Interviewer: The target is an ArsR family transcriptional regulator from Bacillota: MGKISNSIYKARAKIAKALAHWLRIEIVDLLAEEGEKCVCELTEALDASQSVISKHLSTLKEAGIIDSRKEGLNVYYFLETPCIVEFFSCLDDVIMKEFKRKRKKINNIFRPKKN

The starting design is a 78-residue minibinder: SLYAEIDRLERDEDVYMRIVDHYMPIVRRLRGEVKAHAAAGDRGGEAAARAEFDANHAELVYYRRQARATLAVLQTLL

A model of the two together, with the target as the first chain:
């Protein structure tokens, strides 16, 4: 009875799983910040082999996060959905909130409150 | 001291993220404007929107990088 209603959550999970690797997050951030890149440019920018980067690009493309185009002999990759980096900013907020909570407990000091 | 350094880094990260939060909706709007002008065949409007997008996107990228670097340092201290 609930299996059809779960289809959107499974689709969301598939996309999220494609992002669940530090190098794939770095690739997406690089494309968002610097524009489209070929595999050789990504290999120069990242500490990974060309074969490793190509596999990660395939994973991201299969999920629809990036796409590619040919220009001469080169294949260039670009963000299909630039809004994905706004999600990364939300993740950074979660990370920072946890640091603030940890720091508050360590200091055992409250912040001055406004009236 | 270590606590003073952590305090400073937290303040810096807070400032950088407030600046990011300011630019993110601006960049989103300008991206849409570039697309809308392109679809309408408005070359002058597209060029103006693209120039404004590029300038604001550069600010967003810079402060995202500063925030990210600051967060990375905090990760190593805590």
């Amino acid at each position: 009875m609930g299996k059809i209603s779960n289809s959107i959550y499974k689709a969301r999970a598939k996309i999220a799983k494609a992002l669940a690797h530090w190098l794939r997050i770095e690739i997406v951030d690089l494309l968002a910040e610097e524009g489209e890149k070929c595999v050789c440019e990504l290999t120069e920018a990242l500490d990974a082999s060309q074969s490793v980067i190509s596999k990660h690009l395939s994973t991201l493309k299969e999920a629809g996060i990036i796409d590619s185009r040919k220009e001469g002999l080169n294949v260039y990759y670009f963000l299909e959905t630039p809004c994905i980096v706004e999600f990364f900013s939300c993740l950074d907020d979660v990370i920072m909130k946890e640091f603030k909570r940890k720091r508050k407990k360590i200091n055992n000091i409250f912040r001055p409150k406004k009236n | 001291s270590l606590y003073a350094e952590i305090d400073r880094l937290e303040r810096d990260e807070d400032v950088y993220m407030r600046i990011v939060d300011h630019y993110m909706p601006i960049v989103r709007r300008l991206r849409g404007e570039v697309k809308a002008h392109a679809a309408a065949g408005d070359r002058g409007g597209e060029a103006a929107a693209r120039a404004e997008f590029d300038a604001n996107h550069a600010e967003l990228v810079y402060y995202r990088r500063q925030a990210r670097a600051t967060l990375a340092v905090l990760q190593t201290l805590l």

Where do they meet?

Designer: The binder's two helices lie against a largely helical site. The target offers an acidic patch at D29, E33 and E34, further acids at E86, D92 and D93, a hydrophobic stretch at I95, M96 and F99, and basic residues including K100 and R103. All structures and outcomes here are computed, and none has been measured experimentally.

Interviewer: Each mutant is made from the best binder so far, the template, and compared with it. Does R28Y retain, exceed or fall short of the template's binding?

Designer: It falls far short in the prediction. R28, on the binder's first helix, forms a salt bridge with target E86. With tyrosine there, the binder has no reliable placement, plausibly because a neutral ring cannot replace that charge pairing.

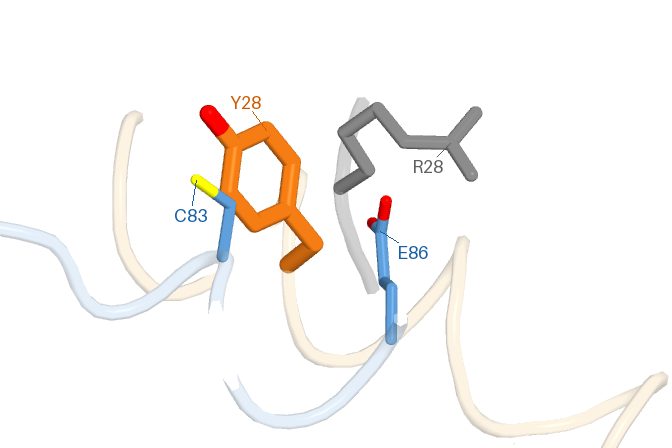
R28Y is shown near target C83 and E86, with the old side chain gray, the new one orange and target residues blue. The close-ups each come from a single predicted structure, whose polar contacts are dashed; the text goes by what most predictions agree on, which may be fewer bonds.

Interviewer: How does predicted affinity change with R68Y?

Designer: It falls sharply. R68, on the binder's second helix, bridges to both D29 and E33 of the target. The mutant's position is uncertain, but losing a positive charge shared between two acids is a likely cause.

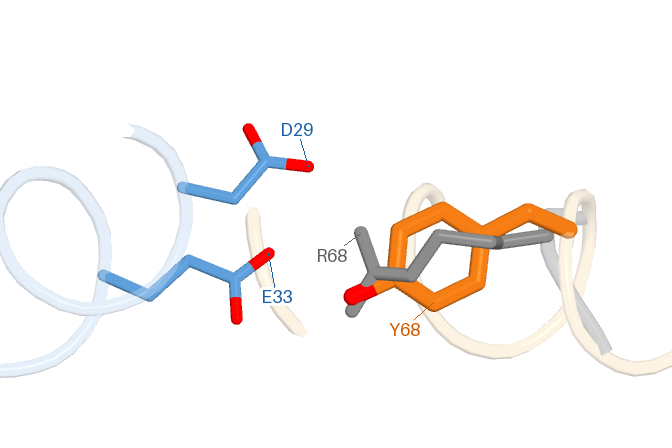
R68Y is overlaid on the template's pose beside target D29 and E33.

Interviewer: Would L74F make a stronger or a weaker candidate?

Designer: Much weaker, the prediction suggests. L74, late in the binder's second helix, rests against target M96. Phenylalanine is also hydrophobic, yet no convincing complex emerges. Its larger, rigid ring may not fit where leucine does.

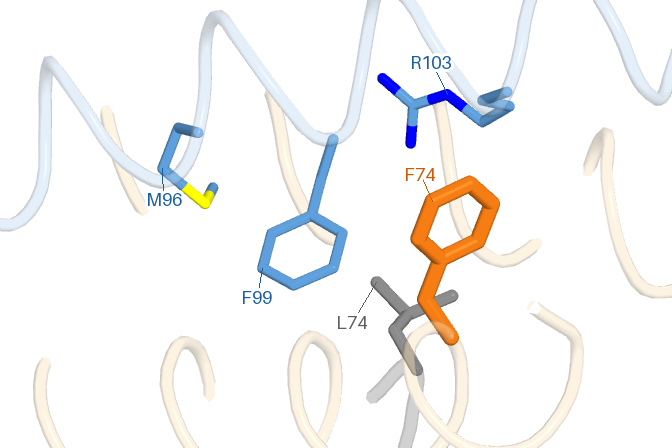
L74F is shown with target M96, F99 and R103.

Interviewer: Tell me if R31W compromises binding.

Designer: No, predicted binding is about the same. Arginine and tryptophan both lie against target P82 from the first helix, so that contact seems not to need a charge. Binder M17 and M24 gain packing on target S89 and V85, respectively, without a net benefit. The template keeps R31.

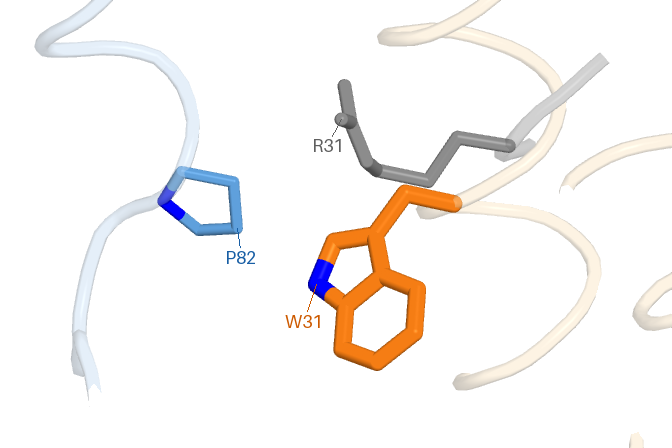
R31W is shown beside target P82.

Interviewer: Would R65N tighten or loosen the grip on the target?

Designer: It is predicted to loosen it greatly. R65, on the binder's second helix, lies along target E33 and forms salt bridges with E33 and E34. Asparagine is short and neutral, probably lacking both the reach and the charge, and the mutant cannot be placed with confidence.

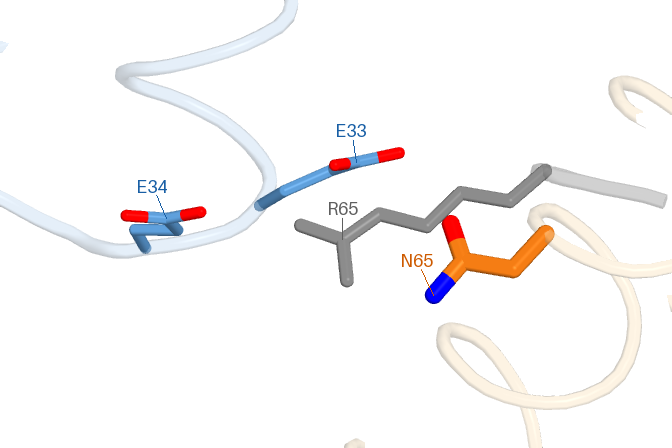
R65N is shown with target E33 and E34.

Interviewer: Any binding penalty from R65M?

Designer: Yes, a predicted penalty, though smaller than with asparagine. Methionine cannot form arginine's salt bridges either, and the bound arrangement is again unclear. Its longer chain might preserve some packing or suit the helix better, but neither replacement matches arginine.

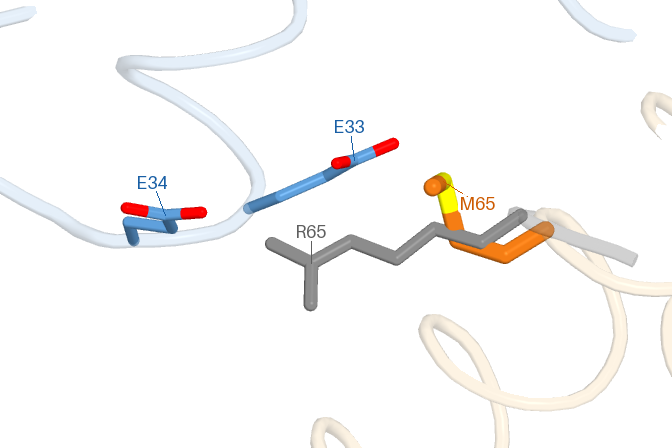
R65M is shown with target E33 and E34.

Interviewer: Does D7H match the template's binding, exceed it or fall short?

Designer: It is predicted to fall short. D7, early in the binder's first helix, makes a salt bridge with target R103. Histidine removes the negative charge and adds a ring, and no dependable pose results. This mutant alone cannot tell us which change matters.

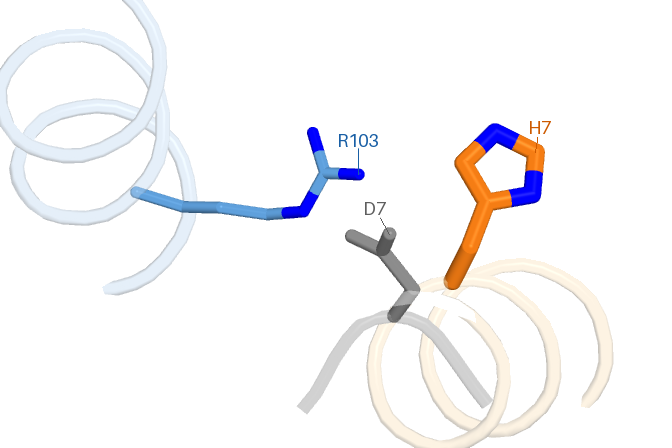
D7H is shown beside target R103.

Interviewer: Describe the change in predicted affinity with D7A.

Designer: It holds steady. Alanine gives up the bridge to target R103 and makes no lasting contact, while binder L71 loses its packing on target I95. The bridge therefore looks dispensable, and histidine's problem is more likely its bulk or chemistry next to the arginine. D7 stays in the template.

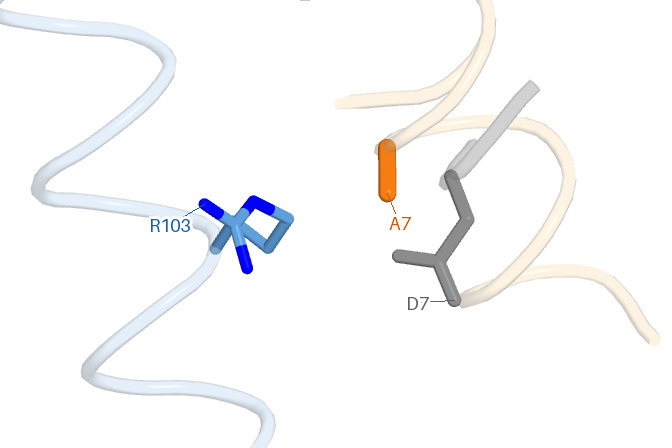
D7A is shown beside target R103.

Interviewer: Is I6L a stronger or a weaker candidate?

Designer: Neither; it is modelled as equivalent. Both side chains sit against target R103 from the first helix, suggesting that either branching pattern fits. Binder M17 gains contact with target S89, but the template remains unchanged.

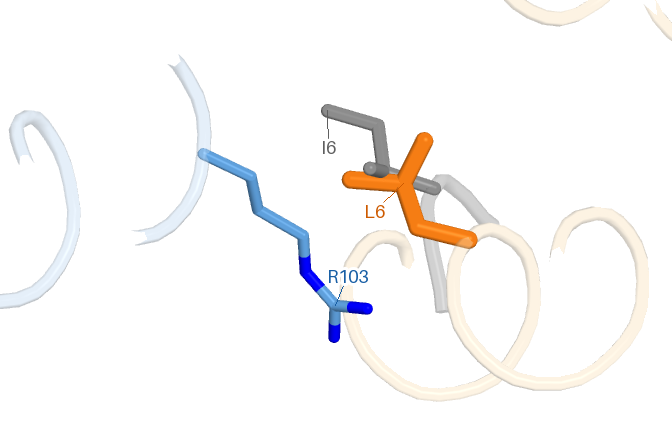
I6L is shown next to target R103.

Interviewer: Does Y3N compromise binding?

Designer: No, it greatly strengthens predicted binding. Near the start of the binder's first helix, Y3 only grazes target I106 and N107. Asparagine instead hydrogen-bonds to target R103, including a bond involving the backbone, which may anchor this end of the helix. Binder Q75 also gains packing on target I95, while binder D14 loses its bridge to target K100. This mutant becomes the template.

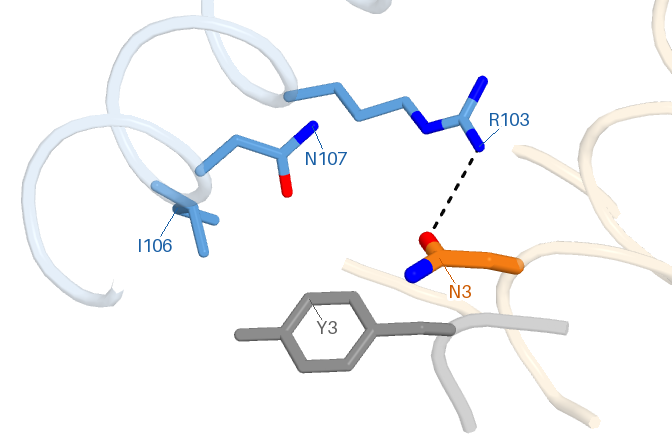
Y3N is shown with target R103, I106 and N107.

Interviewer: Would M17K tighten or loosen the grip?

Designer: Tighten it, by prediction. M17, midway along the binder's first helix, just brushes target S89. Lysine packs against that serine, hydrogen-bonds to it and forms a salt bridge with target D93. A long chain with a positive tip appears to suit this polar, acidic spot. The template now carries Y3N+M17K.

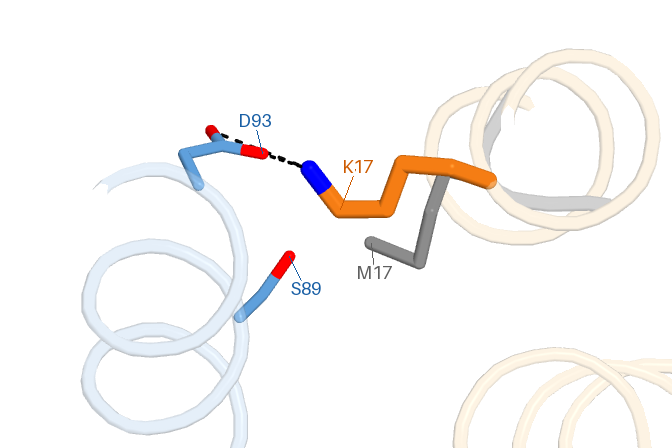
M17K is shown with target S89 and D93.

Interviewer: Any penalty from A67R?

Designer: None; it is a predicted bonus. A67, on the binder's second helix, has no consistent contact, whereas arginine reaches across to lie on target D92 and pair with D93. Binder E10 also picks up packing on target M96. Binder K17 loses its contacts with target S89 and D93, so arginine seems to take over the acid, and the two edits' contacts do not simply add up. The template becomes Y3N+M17K+A67R.

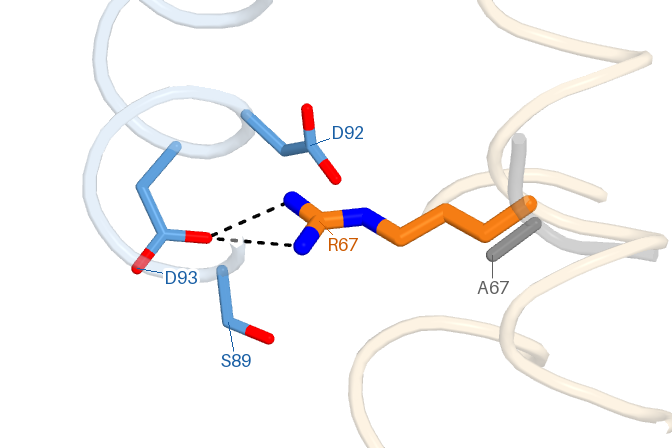
A67R is shown with target S89, D92 and D93.

Interviewer: Does E13A retain, exceed or fall short of that template's binding?

Designer: It falls short in the prediction. On the first helix, alanine still touches target M96, as glutamate does. Binder D14 and K17 regain their bridges to target K100 and D93, while binder E10 and L78 lose packing on target K100 and K102. These mixed changes do not clearly explain the decline.

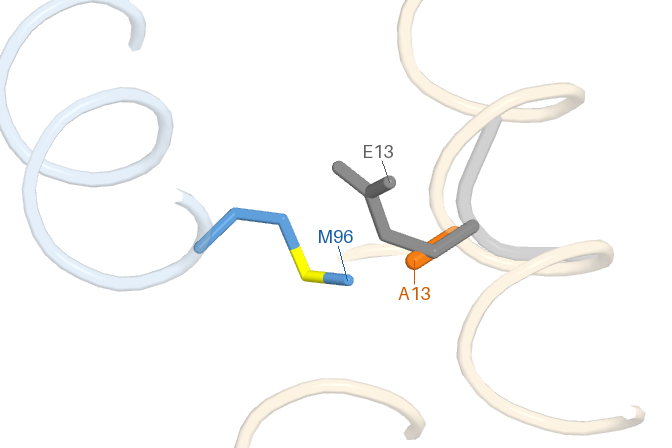
E13A is shown beside target M96.

Interviewer: What happens to predicted affinity with Q75M?

Designer: It stays about level. In this template, Q75 on the binder's second helix only skims target I95 and F99, and methionine only skims I95. Extra hydrophobicity probably earns little with so little contact. Q75 is kept.

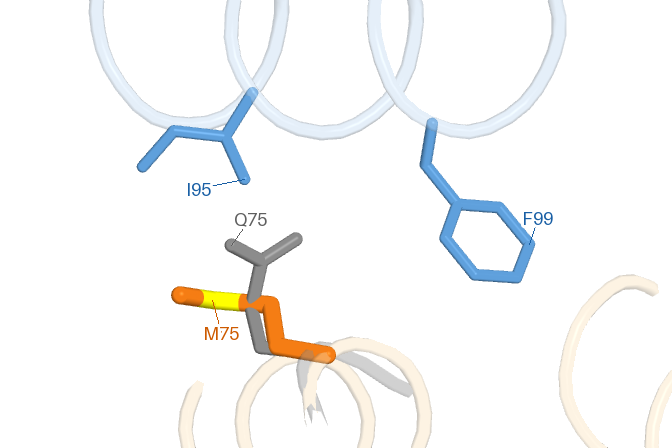
Q75M is shown with target I95 and F99.

Interviewer: On the current template, would R68Y be a stronger or a weaker candidate?

Designer: Far weaker again, as modelled. This time tyrosine has a defined position, hydrogen-bonding to target D29 and packing against D29 and D92. Those contacts apparently cannot replace arginine's salt bridges to target D29 and E33. Farther away, binder N3 loses its backbone hydrogen bond with target R103, and binder E10 loses packing on target K100.

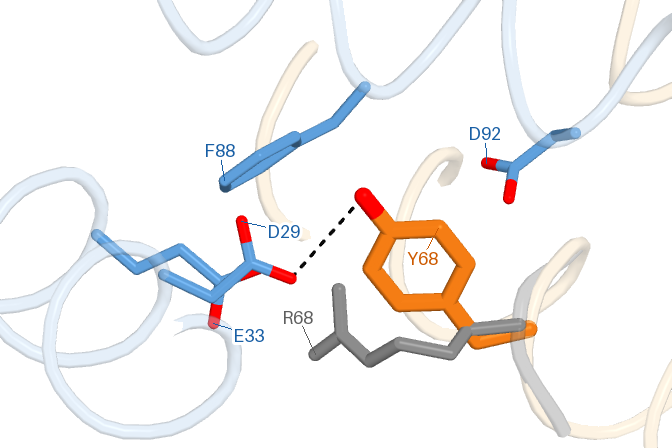
R68Y is shown with target D29, E33, F88 and D92.

Interviewer: Tell me whether R28I compromises binding.

Designer: Yes, predicted binding suffers. Isoleucine keeps arginine's packing against target E86 but loses the salt bridge, and binder M24 shifts from target S89 to V85. Together with R28Y, this suggests that position 28 needs the positive charge as well as contact.

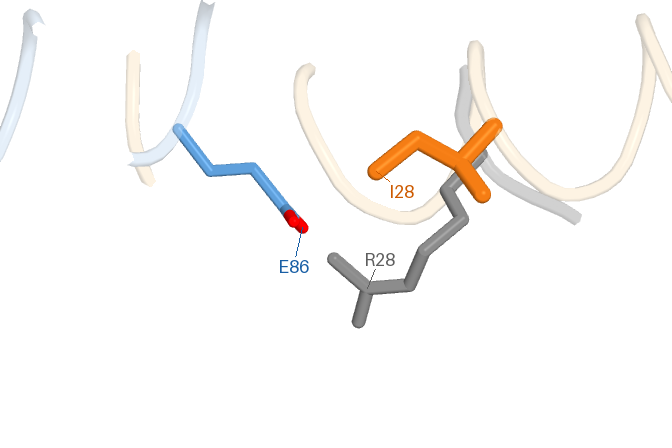
R28I is shown beside target E86.

Interviewer: Would L71K tighten or loosen the grip?

Designer: It is expected to loosen it severely. L71, on the binder's second helix, nestles against target D92 and M96, and the lysine mutant has no trustworthy placement. Although acids are nearby, the likely trouble is putting a charge where leucine supplies close, nonpolar packing.

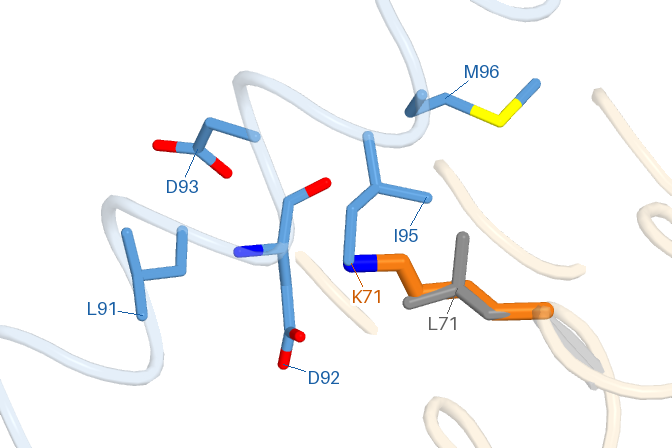
L71K is overlaid on the template's pose near target L91, D92, D93, I95 and M96.

Interviewer: Which design is best overall?

Designer: Y3N+M17K+A67R, which has a confidently modelled interface and is predicted to bind far better than the start: SLNAEIDRLERDEDVYKRIVDHYMPIVRRLRGEVKAHAAAGDRGGEAAARAEFDANHAELVYYRRQRRATLAVLQTLL

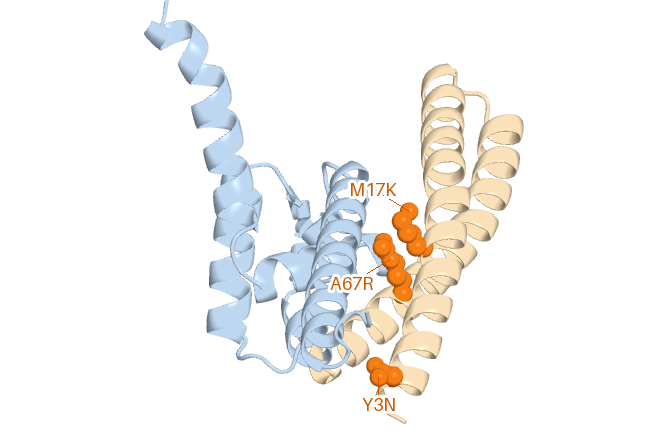
The final complex is shown with the target pale blue, the binder pale orange and the side chains changed by Y3N+M17K+A67R as orange spheres.

Interviewer: What does this target want from a binder?

Designer: The predictions favor long, positive side chains facing its acids: binder R28 at target E86, binder R65 and R68 at the target's D29, E33 and E34 patch, and binder R67 at target D93. Binder R64 also bridges to that patch, though no mutant tests it. Lysine at binder position 17 helps before R67 arrives, but its contribution afterward is not isolated.

Around target M96, they favor leucine at binder positions 71 and 74, and glutamate over alanine at 13. Near target R103, they favor a small hydrogen-bonding residue, asparagine, at binder position 3. There is some freedom elsewhere, since I6L, D7A, R31W and Q75M each make little predicted difference.

They argue against swapping the arginines at binder positions 28, 65 and 68 for neutral residues, even ones that still touch the target, and against histidine at 7, lysine at 71 or the larger phenylalanine ring at 74.